The target is a copper-binding protein from Pseudomonadota, possibly a single domain of it.

Target sequence: MRLCHIAHAGLLTLMLPLSSLAAAHHGWSSYDARKTIEIEGSLKTLRWANPHGAATVRHDGRDWDVVLAPVARMEARGLTEAMMKPGGTVTLIGYPRTDGTAEMRIERVIVKGKAYELR

Starting nanobody, numbered sequentially along the chain: QVQLVESGGGSVQAGGSLRLSCVASGDTLNIKRWGWFRQAPGKEREGVAALNLKYDKTYYADSVKGRFTVSLDNAKNTVYLQMNSLKPEDTALYYCAADDFAFMDDGDPDLWQYWGQGTQVTVSA

Computed backbone of the complex, before any changes:
């Protein structure tokens, strides 16, 4: 008789904090993810602070309010405040609000040809 | 930098009224929106009311519409929350908030820059 009892595989399910996931979903629900806006230029203002970075940028005759990521995420991915400061050229790629206001949330930034994912 | 100080909290019976005040000091010239948030024990902080000065927009949470009124005295850098017909469910720590950006999602605390320390409102049955 061969022993064929496989010991129970201990499936360790890592439960992500639901509150963190819910916060991420709430932050994007007011933006139209089917419409991508690309803005190339220099930021007018920059807030490099938690809970989210923020900026303003001139685009198509309007001043846009821009939502960035938490500072820790941006820095962990190699994007720094110095790269984003007014005076340098950046490309912002993200989604506009569904209500037509000049506000967008940024998924990706390109600086000197390198892409940094913020999502 | 902006400092926010709330006052006017306290205890009332259900059906009563309170008026909260929040005075801003510091670099107040660039404030684009003012807001009130609340947090009950064991719950997340939620938006209650807000003024967006760029778009001339007022926000209220559904749970407070018709009972609460937000207003601004720009000369005093003071935002108010008039709270009428108070319910036990309104019991919370109430926070004043302000922001130099005019983001339209007024109910989400994650986009607000300046915060007060909070004032307690307790509504007994």

All structures and binding effects described here are predicted by computer, not measured in a laboratory.

What does M104→E do in the binder's CDR3 loop, where methionine lies against target R97 and T101 and forms a backbone hydrogen bond to target E103?

Result: It is predicted to be strongly deleterious, and the starting design remains the baseline. No reliable binding pose emerges. The new negative charge may be unwelcome near the target's acidic D99 and E103.

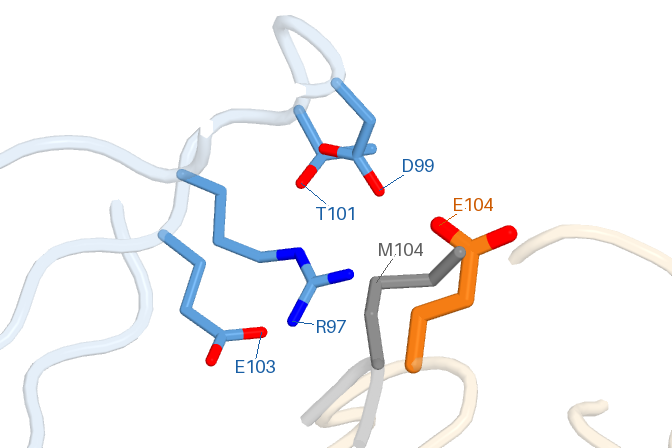
M104→E laid onto the earlier pose, with the old side chain in gray, the new one in orange, and target R97, D99, T101 and E103 in blue. Dashes in these pictures mark polar contacts in a single prediction; only those that persist from model to model count as bonds in the text.

What if M104→G removes that side chain altogether?

Result: The predicted effect is neutral, so methionine stays. The binder shifts, and glycine makes backbone hydrogen bonds to target Y31, R97 and E103. Binder D105 gains contacts with target S30 and R97, while binder D99 loses its salt bridge to target R47 and binder F101 leaves target A55 and T56. Gains and losses appear to cancel.

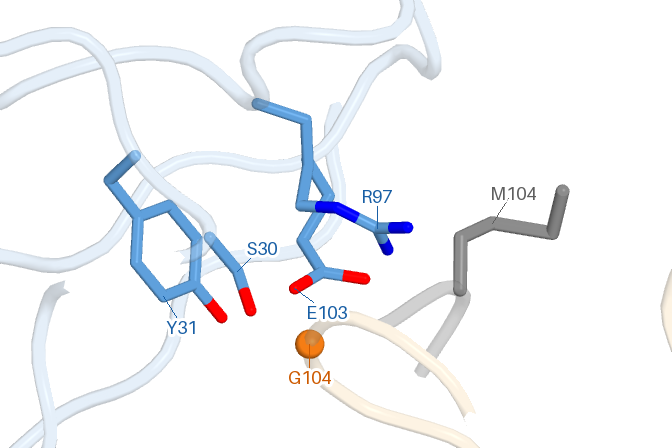
M104→G near target S30, Y31, R97 and E103, with the old binder laid onto the new pose.

Binder L111, also in CDR3, rests against target H52 and V67. How does L111→Q fare?

Result: The replacement is predicted to be beneficial and enters the baseline. Glutamine hydrogen-bonds to target H52, binder F103 now touches that histidine too, and binder Y55 gains a hydrogen bond to the backbone of target A102. A polar amide probably suits the histidine better than leucine does.

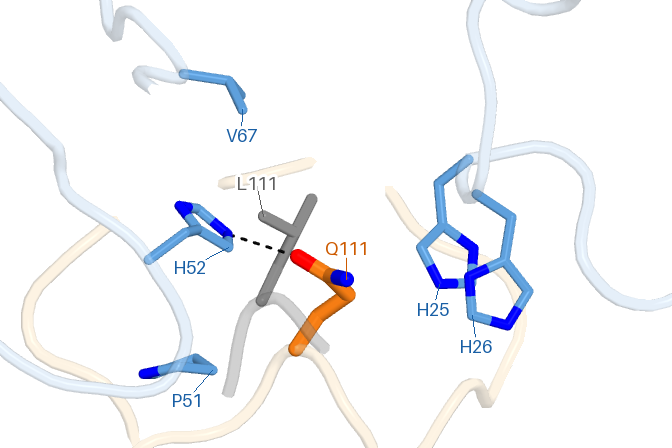
L111→Q beside target P51, H52 and V67.

Can M104→L, another nonpolar side chain, stand in for the binder's methionine against target R97 and T101?

Result: By the model, this variant is less likely to bind, and it is dropped. Leucine keeps the same contacts, including the backbone bond, so they do not explain the decline. Its branched shape may fit less easily than flexible methionine.

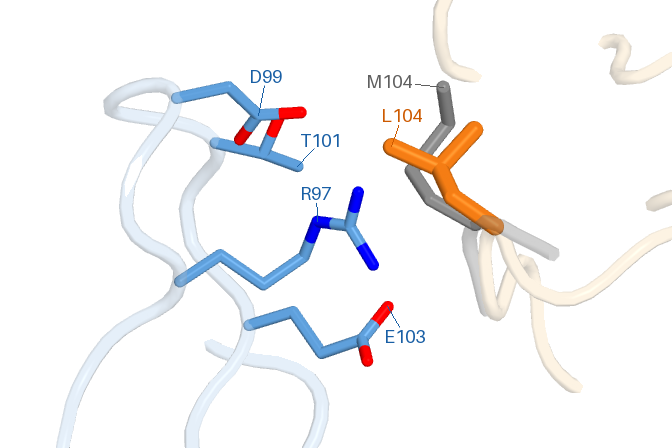
M104→L with target R97, D99, T101 and E103.

Binder W112 only grazes target P51. What follows from W112→I?

Result: The prediction is strongly deleterious, and tryptophan is retained. The model cannot place the binder with confidence. So slight a contact hardly accounts for this; the large ring may instead support the shape of CDR3.

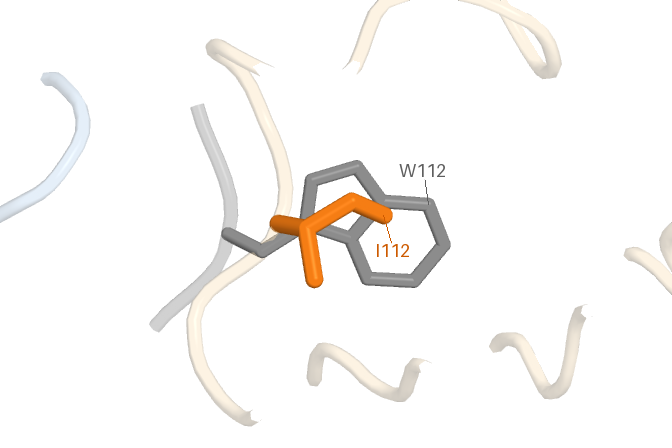
W112→I, with no target residue close enough to be drawn.

Binder Q113 lies along target R47 and hydrogen-bonds to it. What happens with Q113→F?

Result: The variant is more likely to bind, by the model, and becomes the baseline. Phenylalanine gives up the hydrogen bond but covers target R47 and A49, and binder D110 gains a backbone hydrogen bond to target H52. Aromatic rings often pair well with arginine's flat, charged end, which may be the advantage here.

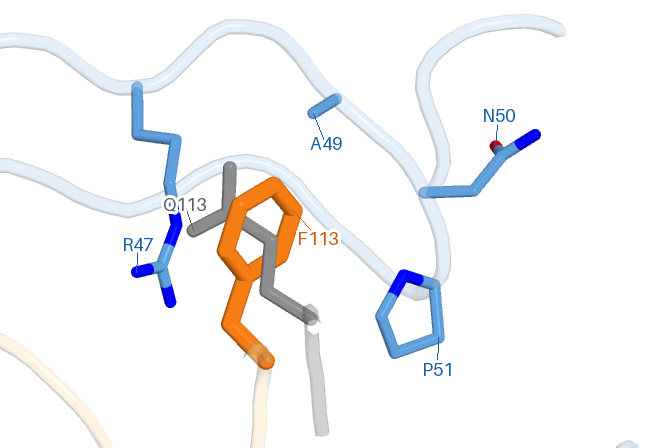
Q113→F with target R47, A49, N50 and P51.

How does the binder take A102→L, where alanine makes only faint contact with target D65 and E103?

Result: This is predicted to be highly deleterious, and alanine stays. No dependable pose is found. Leucine may be too bulky for a spot between the contacting rings of binder F101 and F103.

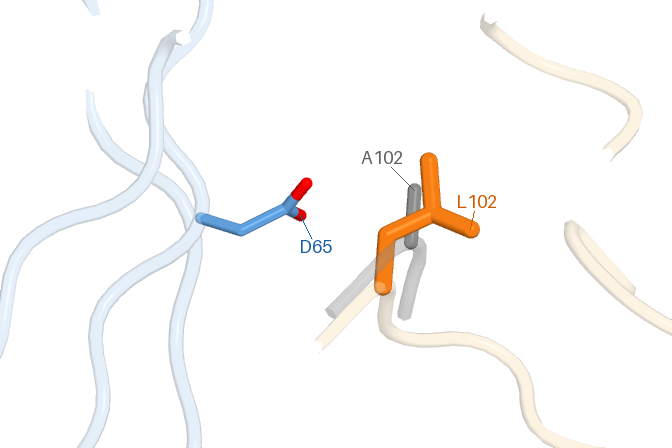
A102→L beside target D65.

Binder D110 touches target P51 and bonds through its backbone to target H52. What comes of lengthening it with D110→E?

Result: The round is neutral in the prediction, leaving the baseline unchanged. Glutamate loses the proline contact but keeps the backbone bond, which suggests that the exact length of this side chain matters little.

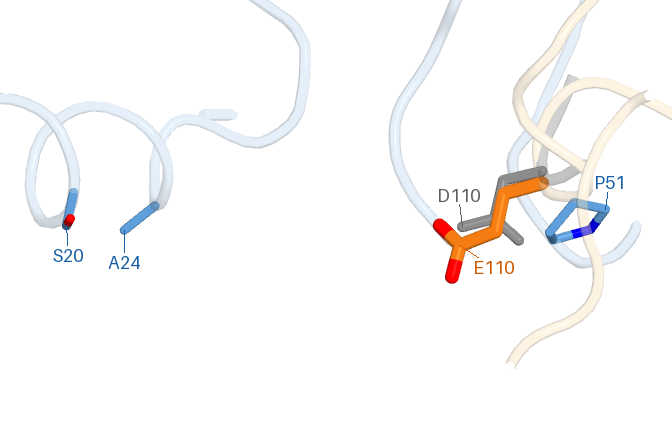
D110→E with target S20, A24 and P51.

What about A102→R, which puts a positive charge where the binder's alanine skims acidic target D65 and E103?

Result: The model makes binding far less likely, and the replacement is discarded. Again there is no trustworthy pose. Since leucine and arginine both fare badly, lack of room is a likelier cause than charge.

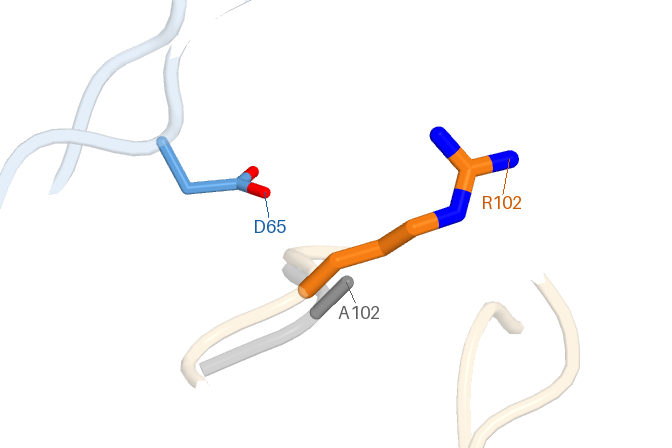
A102→R laid onto the earlier pose, beside target D65.

The ring of binder F113 covers target R47 and A49. What is the effect of F113→I?

Result: It is predicted to be deleterious, so phenylalanine remains. Isoleucine touches only target R47, and the bond from binder D110 to target H52 disappears. Being nonpolar seems insufficient without the ring's reach and flat face.

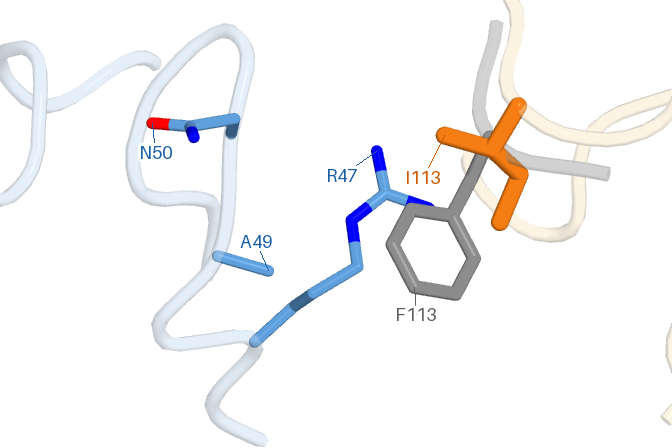
F113→I with target R47, A49 and N50.

In CDR2, binder Y55 leans on target T101 and hydrogen-bonds to the backbone of target A102. Where does Y55→A lead?

Result: Binding becomes much less likely in the model, and tyrosine is kept. Alanine makes no lasting contact and the binder shifts. Binder F101 picks up target D65, but hydrogen bonds from binder K54 to target D63 and from binder D110 to target H52 are lost. Tyrosine probably steadies this side of the interface.

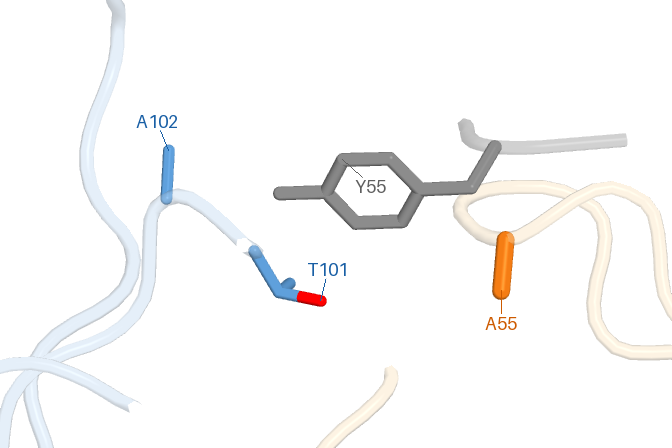
Y55→A with target T101 and A102.

Binder D106, in CDR3, has no persistent contact with the target. What does D106→L do?

Result: It is predicted to be beneficial and joins the baseline. Leucine makes no lasting contact either, but binder A102 gains a backbone hydrogen bond to target D65, while binder D110 loses its bond to target H52. The effect is presumably indirect, perhaps through loop shape or reduced negative charge.

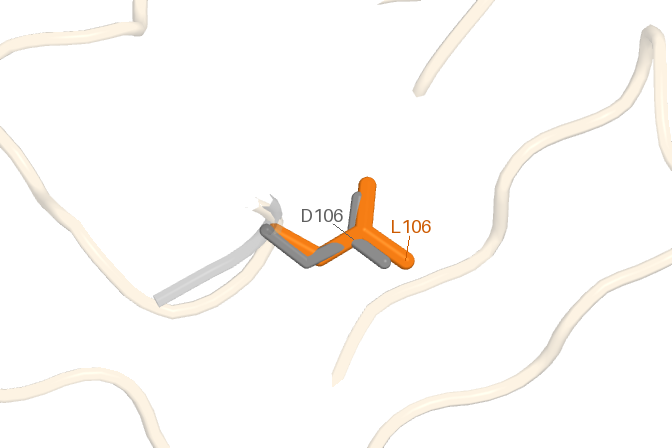
D106→L, with no target residue near enough to be shown.

Binder F103 sits among target H52, A54, D65, V66, V67 and E103. How does F103→V turn out?

Result: The predicted effect is severely deleterious, and the baseline stands. The model settles on no convincing pose. Valine is probably too short to fill this broad, partly nonpolar patch.

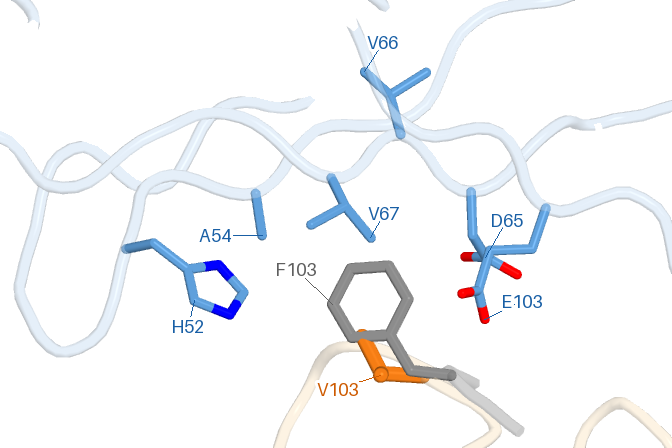
F103→V among target H52, A54, D65, V66, V67 and E103.

What does Y55→V, with a larger side chain than alanine, do at the binder's contact with target T101 and A102?

Result: This variant is less likely to bind, by the model, and is set aside. Like alanine, valine has no stable target contact. Both appear to lack the reach of tyrosine's ring and hydroxyl group.

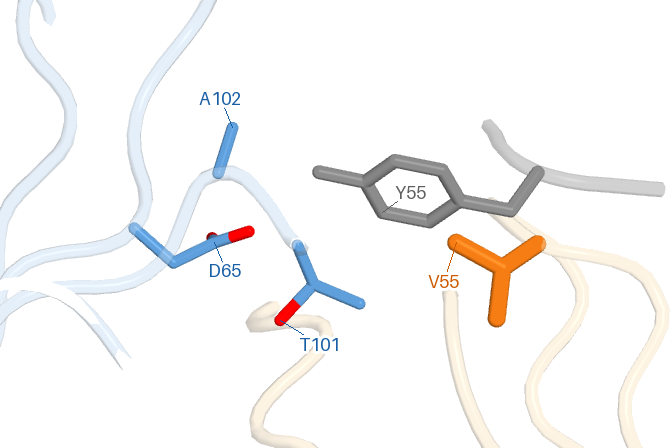
Y55→V with target D65, T101 and A102.

Binder F101 lies across target R47, A54, A55 and T56. What happens when F101→W enlarges the ring?

Result: It is predicted to be strongly deleterious and is not kept. Tryptophan retains those contacts, touches target D65 and hydrogen-bonds to the backbone of target A55, while binder Q111 presses against target H52. However, binder A102 loses its backbone bond to target D65. The contacts alone do not explain so large a drop, though the bigger ring may strain the loop.

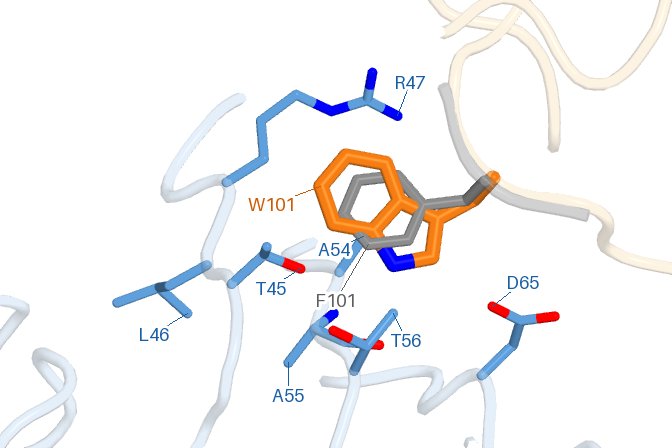
F101→W with target R47, A54, A55, T56 and D65.

The best design carries L111→Q, Q113→F and D106→L. It has a confidently modelled interface and is predicted to be far more likely to bind than the starting nanobody.

Its sequence: QVQLVESGGGSVQAGGSLRLSCVASGDTLNIKRWGWFRQAPGKEREGVAALNLKYDKTYYADSVKGRFTVSLDNAKNTVYLQMNSLKPEDTALYYCAADDFAFMDLGDPDQWFYWGQGTQVTVSA

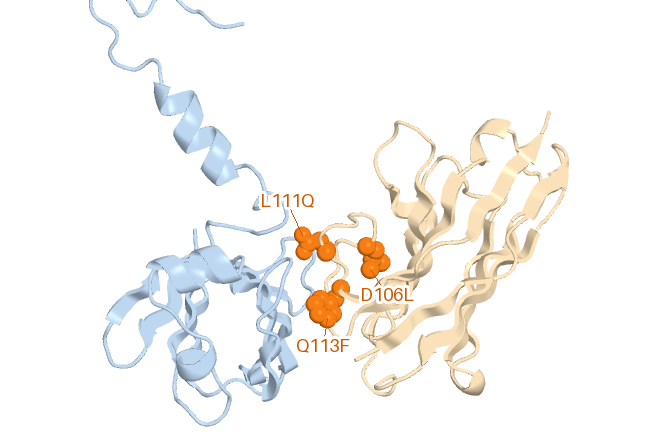
The final complex, with the target in pale blue, the binder in pale orange and the side chains that differ from the start as orange spheres.

What does this target want from a binder? The predictions favor phenylalanines at binder positions 101 and 103, lying on the target strands around A54, T56 and V67, with a small alanine between them. Target R47 is met by a salt bridge from binder D99 and a ring at binder 113, while target H52 suits a polar glutamine at binder 111. From CDR2, Y55 reaches target T101 and A102, and K54 pairs with target D65, although binder K54 and D99 go untested.

The predictions also favor methionine at binder 104, where glycine is tolerated in a shifted pose, and two residues with little or no target contact, binder W112 and L106. In the binder, they argue against glutamate or leucine at 104, bulk at 102, tryptophan at 101, and smaller aliphatic side chains in place of the rings at 55, 103, 112 and 113.